# Side-chain replacements in a nanobody against a Gag p24 domain

The target is a protein from Sylvioidea that contains a retroviral Gag p24 C-terminal domain.

Target sequence: MPTKDPRQSYITIKQSPSEPFLEFIDRLRGVVENQTEDQELQQRLILEVAQSNASDVCKRIILGLPVSSPPTLDLLIETCTKQVIMDPDEQWKWSGPRGQIAA

Starting nanobody: QVQLQESGGGLVQAGGSLRLSCAASGRTSGLKYMGWFRQAPGKEREFVATIRLKGGSTYYTDSVKGRFTISRDNAKNTVYLQMNSLKPDDTAVYYCAANRLLLEPPLSDVLYLYWGQGTQVTVSS

Folding the sequences together gives this model.
């Protein structure tokens, strides 16, 4: 059984296929904040891992973003939330208080 | 792991005032923003106001600037929305929302992880 580094690496935090992107980011944020108190570094690490460790659906969405400048975390969250809603196979994943797609 | 409880809604005449409260409980350390959204029947939920819990910077949608004031009491994990000069168009269910991400500033509802049940505000003419 491999032992974990006591400061578990955030590079192992991956979005599961059934997990809303914002919940994945919140889990990732928690691990990153435990490893550094530098807020600027936290933001860069969260942004990098969010892109590499997103689900396959969210990775496809992120790859479709314009490459004019590095995306911001809020852009990733908004895009991966709104465009997953538009995918018929993924609509059930986003039914929070914002309002229901079908009701 | 965070519960938000709104209170202070009700029926009020146009031109009147209400003060909404939102108390956060559970694992509240690390919350970065708390704010308010509202949804009228048949309309999309819209941003009203948010406050950065460290530093106290406030942000408002244009239609409420000068009439609404968001404030915080960090010792009580509570935010308030003072709503003055209320109009019938302010009638809605008001939702408290919170997040843990240091964003600048989070004006969209999809950026908030935690939500209250909502409190009804009705402004009669």
């Amino acid at each position: 059984m491999p032992t974990k580094d006591p400061r578990q690496s955030y590079i192992t935090i991956k979005q599961s296929p059934s997990e809303p992107f914002l919940e994945f980011i919140d889990r990732l944020r928690g691990v990153v904040e435990n490893q550094t108190e530098d807020q600027e570094l936290q933001q860069r690490l969260i942004l990098e891992v969010a892109q590499s460790n997103a689900s396959d659906v969210c990775k496809r969405i992120i790859l479709g973003l314009p490459v004019s400048s590095p995306p911001t975390l809020d852009l990733l969250i908004e895009t991966c939330t709104k465009q997953v809603i538009m995918d018929p196979d993924e609509q059930w994943k986003w039914s929070g208080p914002r309002g229901q797609i079908a009701a | 792991q965070v519960q938000l409880q709104e209170s202070g809604g009700g029926l009020v005449q146009a031109g009147g005032s209400l003060r909404l409260s939102c108390a956060a409980s559970g694992r509240t350390s690390g919350l970065k923003y708390m704010g308010w959204f509202r949804q009228a029947p048949g309309k999309e939920r819209e941003f009203v106001a948010t406050i950065r819990l460290k530093g106290g910077s406030t942000y408002y949608t244009d239609s409420v600037k000068g009439r609404f004031t968001i404030s915080r009491d960090n010792a009580k994990n509570t935010v308030y929305l003072q709503m003055n000069s209320l109009k019938p168009d302010d009638t809605a269910v008001y939702y408290c929302a919170a997040n843990r991400l240091l964003l600048e500033p989070p004006l969209s509802d999809v950026l908030y992880l935690y939500w209250g049940q909502g409190t009804q505000v009705t402004v009669s003419s």

Numbering runs sequentially along each chain, without an antibody numbering scheme. The site is mostly helical, and its hydrophobic residues, including Leu22, Ile25, Leu73 and Ile77, lie among charged ones such as Asp26, Arg29, Glu33, Asp74 and Glu78.

The nanobody approaches mainly through CDR3. Its Arg100 and Leu101 lie against target Arg29, Leu102 reaches target Gln39 and Gln43, and Leu103 meets target Leu73 and Asp74. Further along the loop, Val110 and Leu111 flank target Glu78, and Leu113 covers target Leu22 and Asp26. From CDR1, Lys32 forms a salt bridge with target Glu33.

All structures and effects on binding here are a model's plausible estimates, and none has been measured. Every replacement is in the nanobody, and each variant is compared with the parent sequence, the best design up to that point.

## Variant 1: L102G, V110A and L113F

With L102G, V110A and L113F, the nanobody is a far poorer predicted binder, and the model cannot place it reliably. Glycine removes the side chain that meets target Gln39, alanine shortens the one against target Glu78, Thr81 and Trp94, and phenylalanine brings a rigid ring to the position beside target Leu22. Lost packing or crowding could each be responsible.

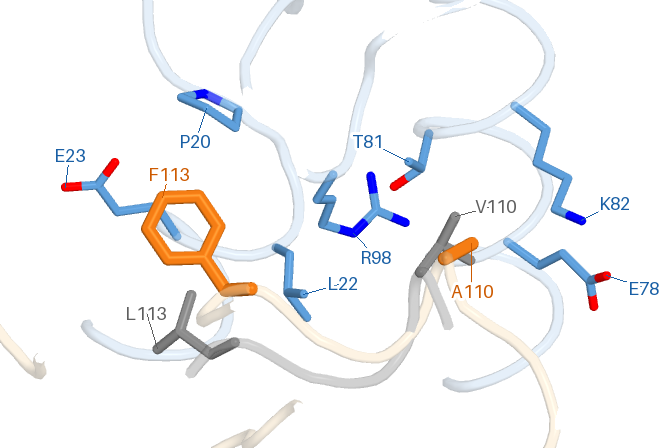
V110A and L113F near target Leu22, Glu78 and Thr81, with old side chains in gray, new ones in orange and target residues in blue. In every panel, a dashed line is a polar contact in that particular model; a bond that most other predictions lack is treated as absent in the text.

## Variant 2: G30S and N99T

G30S in CDR1 and N99T in CDR3 make the modelled interface deteriorate sharply, leaving no dependable binding geometry. Neither original residue is in consistent contact with the target, so contacts do not explain the loss. An effect on loop shape is possible, since serine is less flexible than glycine and threonine branches next to the backbone.

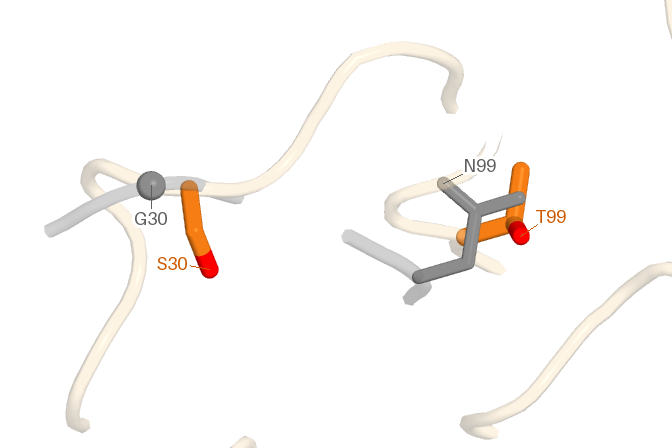
G30S and N99T, with no target residue near enough to be drawn.

## Variant 3: D109H, V110G and L111I

Combining D109H, V110G and L111I gives a much poorer predicted binder whose position on the target is uncertain. In the parent, Asp109 only grazes target Arg98, whereas Val110 and Leu111 together cover target Ile77, Glu78 and Thr81. Removing one of these side chains and moving the branch point of the other may spoil that fit.

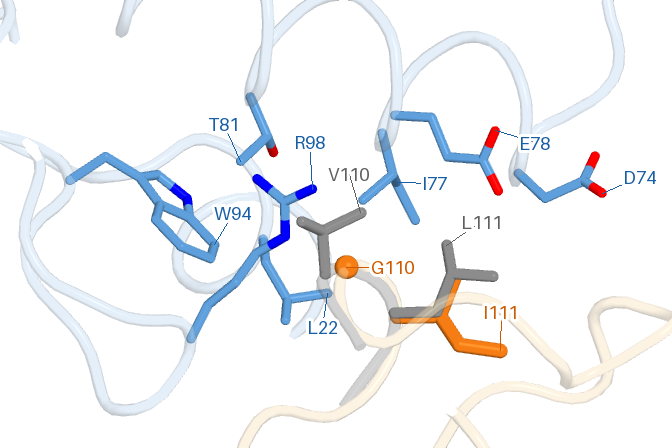
V110G and L111I, overlaid on the parent's pose, near target Ile77, Glu78 and Thr81.

## Variant 4: R100H, L113R and Y114Q

The modelled interface deteriorates with R100H, L113R and Y114Q, and no trustworthy pose emerges. The parent's Arg100 lies along target Arg29 despite their shared charge, and Tyr114 brushes target Asp26. Arginine at 113 might pair with that aspartate, but it displaces the leucine that covers target Leu22, plausibly a poor exchange.

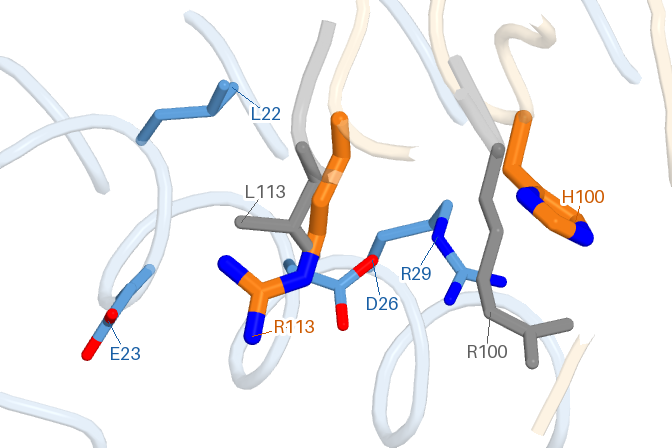
L113R and R100H near target Leu22, Glu23, Asp26 and Arg29.

## Variant 5: N99T, L107R and L113H

N99T, L107R and L113H yield a far poorer predicted binder that the model cannot dock with confidence. Of the original residues, only Leu113 holds a regular contact, with target Leu22 and Asp26. Polar histidine may suit that spot less well, although indirect effects from the other replacements cannot be excluded.

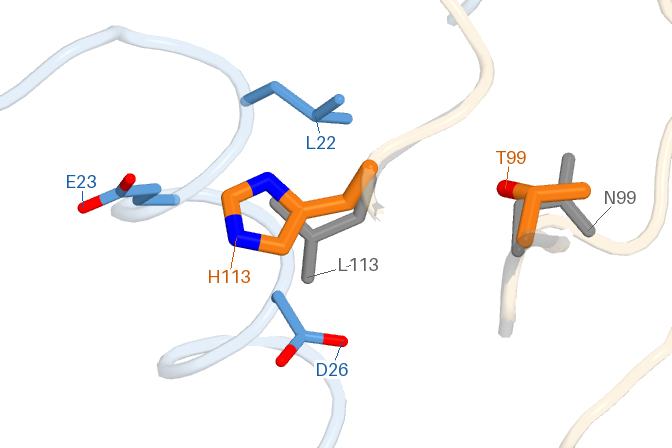
L113H and N99T, superimposed on the parent's pose, with target Leu22, Glu23 and Asp26.

## Variant 6: D109E and L111N

After D109E and L111N, the modelled interface deteriorates severely and the pose becomes unreliable. The first replacement keeps the charge at a peripheral position. The second puts a polar amide where leucine rests against target Ile77 and Glu78. The loss of hydrophobic contact is the likelier cause, though it is not tested alone.

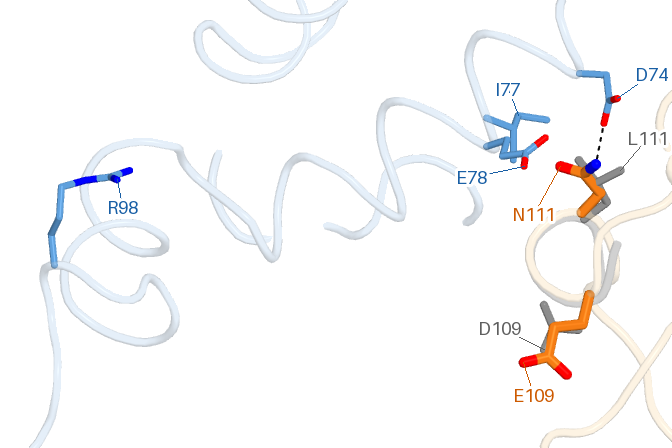
L111N and D109E near target Ile77, Glu78 and Arg98.

## Variant 7: G30S, N99T and P105R

G30S, N99T and P105R produce a far better predicted binder, which becomes the parent sequence. Pro105 has no lasting target contact, but Arg105 makes a backbone hydrogen bond to target Asp74. Nearby, the nanobody's Glu104 now meets target Thr72 and its Ser108 meets target Glu78, while its Leu103 loses target Leu73. Ser30 just reaches target Arg29, which also comes close to the nanobody's Lys32, and Thr99 stays out of contact.

Variant 2 carries G30S and N99T alone and fares badly, so P105R makes the difference in this background. Proline lacks an amide hydrogen and restricts the backbone. Replacing it probably both supplies a hydrogen-bond donor and lets the loop settle against the target.

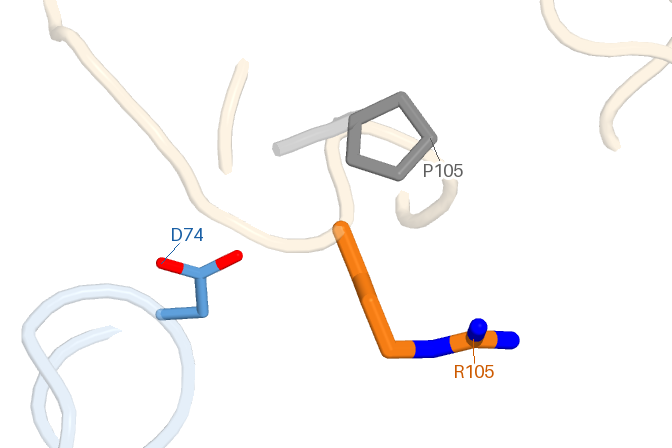
P105R beside target Asp74.

## Variant 8: R105E and S108K

R105E and S108K leave the modelled interface about as good as before, and the parent is kept. Glu105 retains the backbone hydrogen bond to target Asp74 despite the reversed charge, suggesting that the backbone matters more here than the side chain. Lys108 keeps serine's contact with target Glu78 and adds a salt bridge. Either that bridge is worth little or the two replacements offset each other.

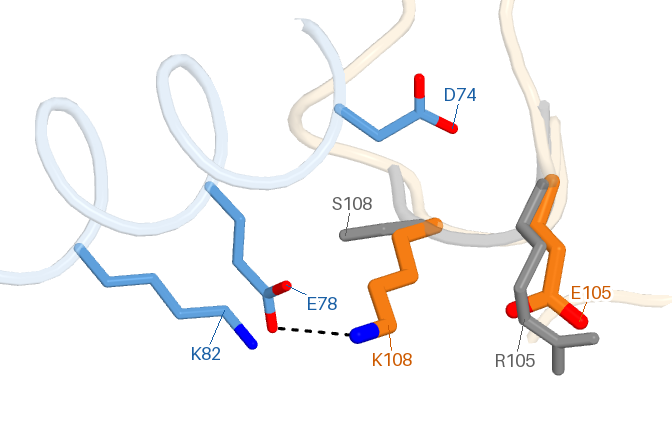
S108K and R105E near target Asp74, Glu78 and Lys82.

## Variant 9: L101V and L102K

The modelled interface improves with L101V and L102K, and both are carried into the new parent sequence. Leu101 touches target Ile25 and Arg29, whereas the shorter Val101 touches target Ile25 and Leu73, a more uniformly hydrophobic setting. Lys102 preserves leucine's packing and backbone hydrogen bond with target Gln43. The nanobody's Arg100 also gains a salt bridge to target Asp26. A small reseating of the loop could explain the gain, but neither replacement can be credited alone.

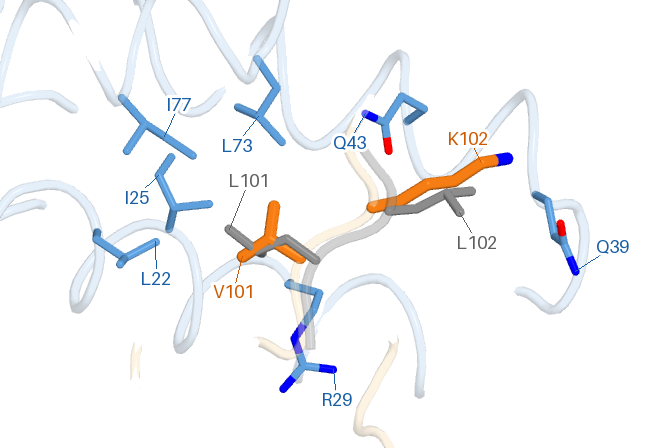
L101V and L102K among target Ile25, Arg29, Gln43 and Leu73.

## Variant 10: S30G and L103I

S30G with L103I makes a much poorer predicted binder. Gly30 gives up serine's faint contact with target Arg29, and Ile103 still touches target Asp74 as leucine does. The clearer losses lie elsewhere: the nanobody's Arg100 no longer pairs with target Asp26, and its Lys102 no longer rests against target Gln43. Either replacement may be shifting the loops.

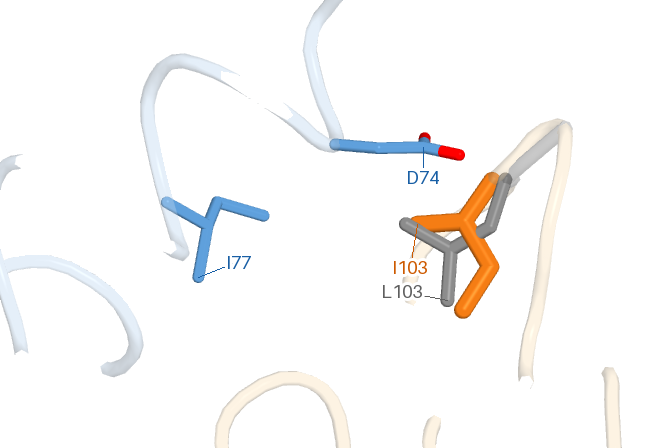
L103I next to target Asp74 and Ile77.

## Variant 11: S30D, V110Y and L113W

With S30D, V110Y and L113W, the modelled interface deteriorates greatly and no convincing placement is found. The parent's Val110 fits against target Glu78, Thr81 and Lys82, and its Leu113 against target Leu22 and Asp26. Large aromatic rings may not fit these spaces. Any attraction between Asp30 and target Arg29 fails to rescue the combination.

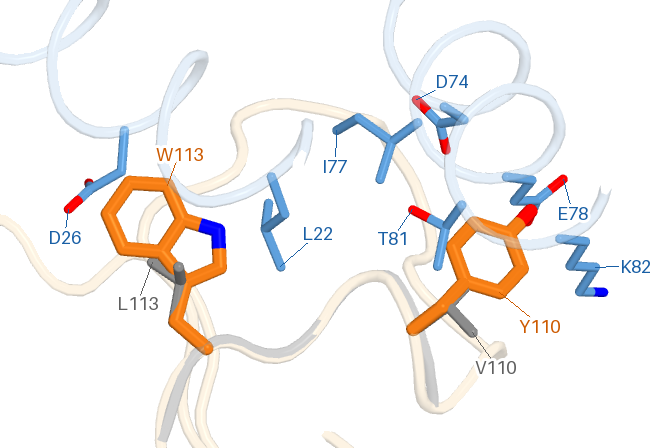
V110Y and L113W, laid over the parent's pose, near target Leu22, Asp26, Glu78 and Thr81.

## Variant 12: R100L, E104K and Y114I

R100L, E104K and Y114I give a far poorer predicted binder with an unresolved pose. Leucine cannot reproduce the salt bridge from Arg100 to target Asp26. E104K reverses the charge of a residue that touches target Thr72 and makes a backbone hydrogen bond to target Asp74, while Tyr114 has little contact to lose. The missing salt bridge is one reasonable suspect.

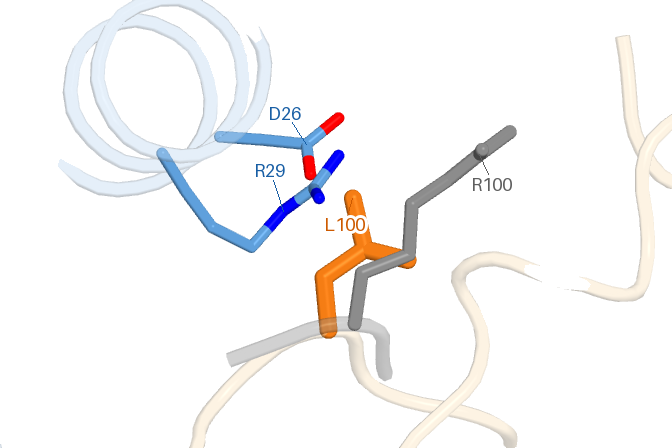
R100L, overlaid on the parent's pose, with target Asp26 and Arg29.

## Variant 13: K32R, R100E and K102S

The modelled interface deteriorates heavily under K32R, R100E and K102S, again without a reliable pose. Glutamate at 100 could attract target Arg29, but would repel target Asp26, the partner of the parent's arginine. Serine at 102 offers less surface to target Gln43, and arginine at 32 keeps the charge facing target Glu33 while changing its shape. The individual effects cannot be separated.

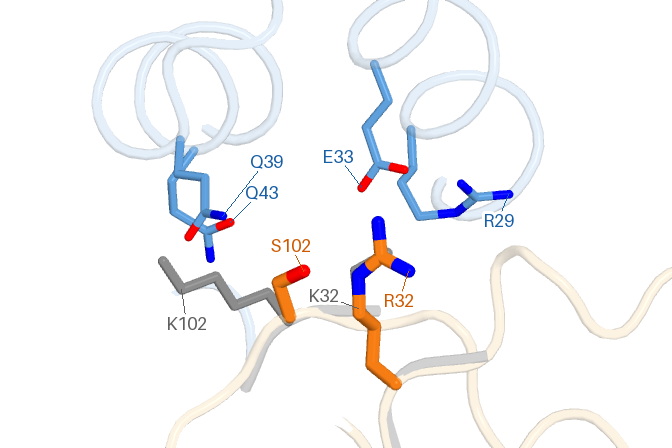
K102S and K32R, superimposed on the parent's pose, near target Arg29, Glu33 and Gln43.

## Variant 14: S30R, K32S and V110A

S30R, K32S and V110A make a poorer predicted binder. Ser32 drops out of contact, and Arg30 takes over the salt bridge to target Glu33, along with the proximity to target Arg29. The nanobody's Lys102 also pairs with target Glu33 but loses its packing against target Gln43. Ala110 keeps only target Thr81, giving up valine's contacts with target Glu78 and Lys82. New contacts from the nanobody's Leu103 and Leu113, to target Leu73 and Glu23 respectively, apparently do not compensate.

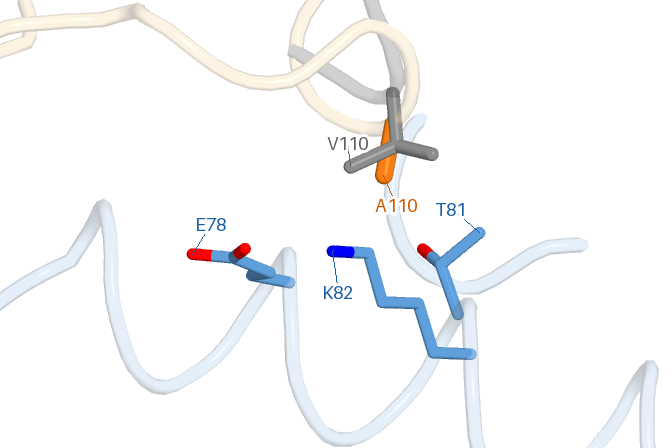
V110A near target Glu78, Thr81 and Lys82.

## Variant 15: R100Y and L113K

R100Y and L113K result in a far poorer predicted binder. Tyr100 stays against target Arg29 but loses arginine's salt bridge to target Asp26. Lys113 forms salt bridges with target Glu23 and Asp26, yet abandons leucine's contact with target Leu22. Exposed ion pairs compete with water, so they may be a weak substitute for hydrophobic packing and the original bridge.

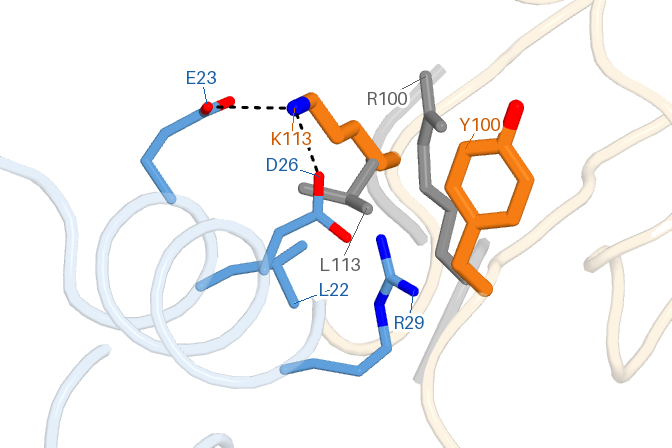
L113K and R100Y with target Leu22, Glu23, Asp26 and Arg29.

## Variant 16: L111H and Y112F

The modelled interface deteriorates with L111H and Y112F. His111 keeps leucine's contacts with target Ile77 and Glu78 and adds a hydrogen bond to the glutamate. Phe112, like tyrosine, only skims target Leu22, and the nanobody's Leu103 regains target Leu73. No lost contact explains the result, though burying a polar ring against target Ile77 may carry a cost.

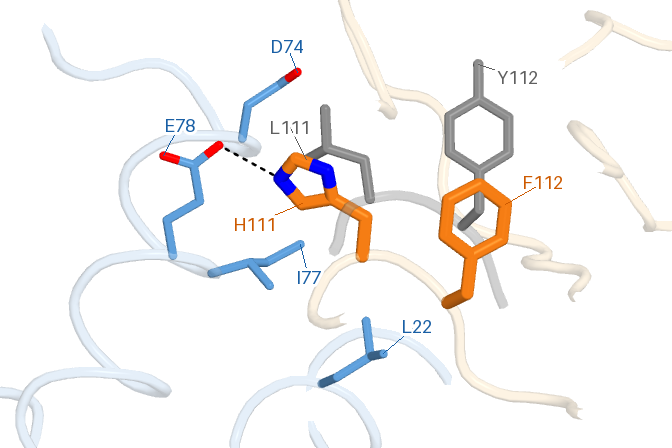
L111H and Y112F near target Leu22, Ile77 and Glu78.

## Variant 17: K54G, G55D and L103F

K54G and G55D in CDR2, together with L103F, give a much poorer predicted binder. Gly54 loses lysine's marginal contact with target Gln39, and position 55 stays out of contact. Phe103 extends leucine's contact with target Asp74 to Leu73 and Ile77. However, the nanobody's Glu104 and Arg105 lose their backbone hydrogen bonds to target Asp74, and its Lys102 loses packing against target Gln43. The ring may gain surface by displacing the loop, although the CDR2 replacements could also contribute.

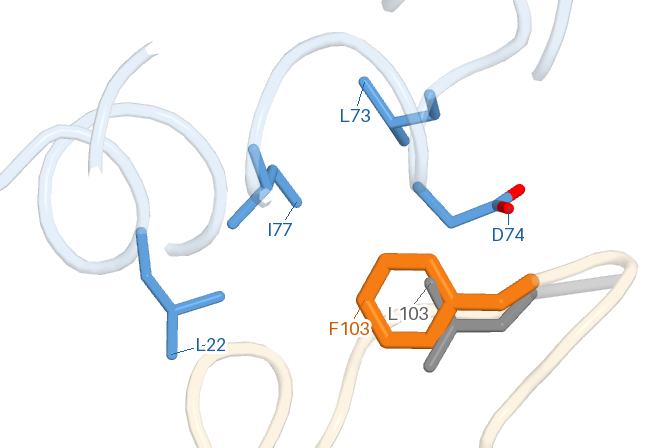
L103F among target Leu73, Asp74 and Ile77.

## The resulting design

The best design is variant 9, which carries G30S, N99T, L101V, L102K and P105R. It is a far better predicted binder than the starting nanobody, and its interface is modelled with confidence.

Final sequence: QVQLQESGGGLVQAGGSLRLSCAASGRTSSLKYMGWFRQAPGKEREFVATIRLKGGSTYYTDSVKGRFTISRDNAKNTVYLQMNSLKPDDTAVYYCAATRVKLERPLSDVLYLYWGQGTQVTVSS

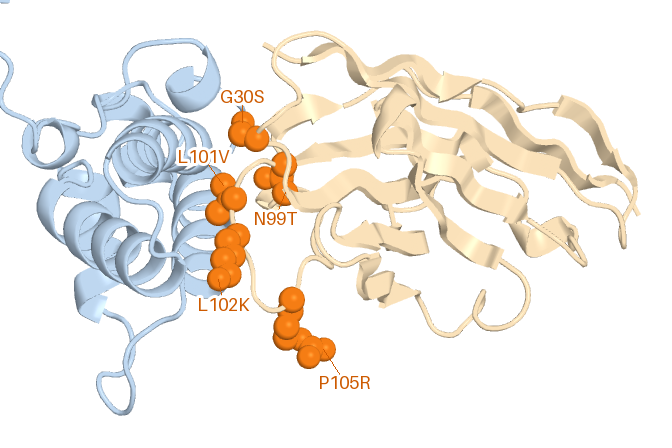
The whole final complex, with the target in pale blue, the nanobody in pale orange and side chains that differ from the start as orange spheres.

## What this target asks of a binder

The predictions favor a CDR3 whose backbone can hydrogen-bond to target Asp74 at nanobody positions 104 and 105, and to target Gln43 at position 102. Position 105 appears to need a residue other than proline, with either charge tolerated in the combinations tried.

They also favor modest aliphatic side chains: Val101 against target Ile25 and Leu73, Leu103 against Asp74, Val110 against Glu78, Thr81 and Lys82, Leu111 against Ile77, and Leu113 against Leu22. The preferred salt bridges join the nanobody's Arg100 to target Asp26 and its Lys32 to target Glu33, even with target Arg29 nearby. A long side chain such as lysine at 102 maintains contact with target Gln43.

Because the replacements come in groups, the warnings are inferences. The predictions disfavor shrinking Val110, replacing Arg100, and putting aromatic or polar residues at 103, 110, 111 or 113 where these were tried. Above all, they favor keeping the loop's hydrophobic fit and backbone hydrogen bonds over trading them for extra salt bridges or bulk.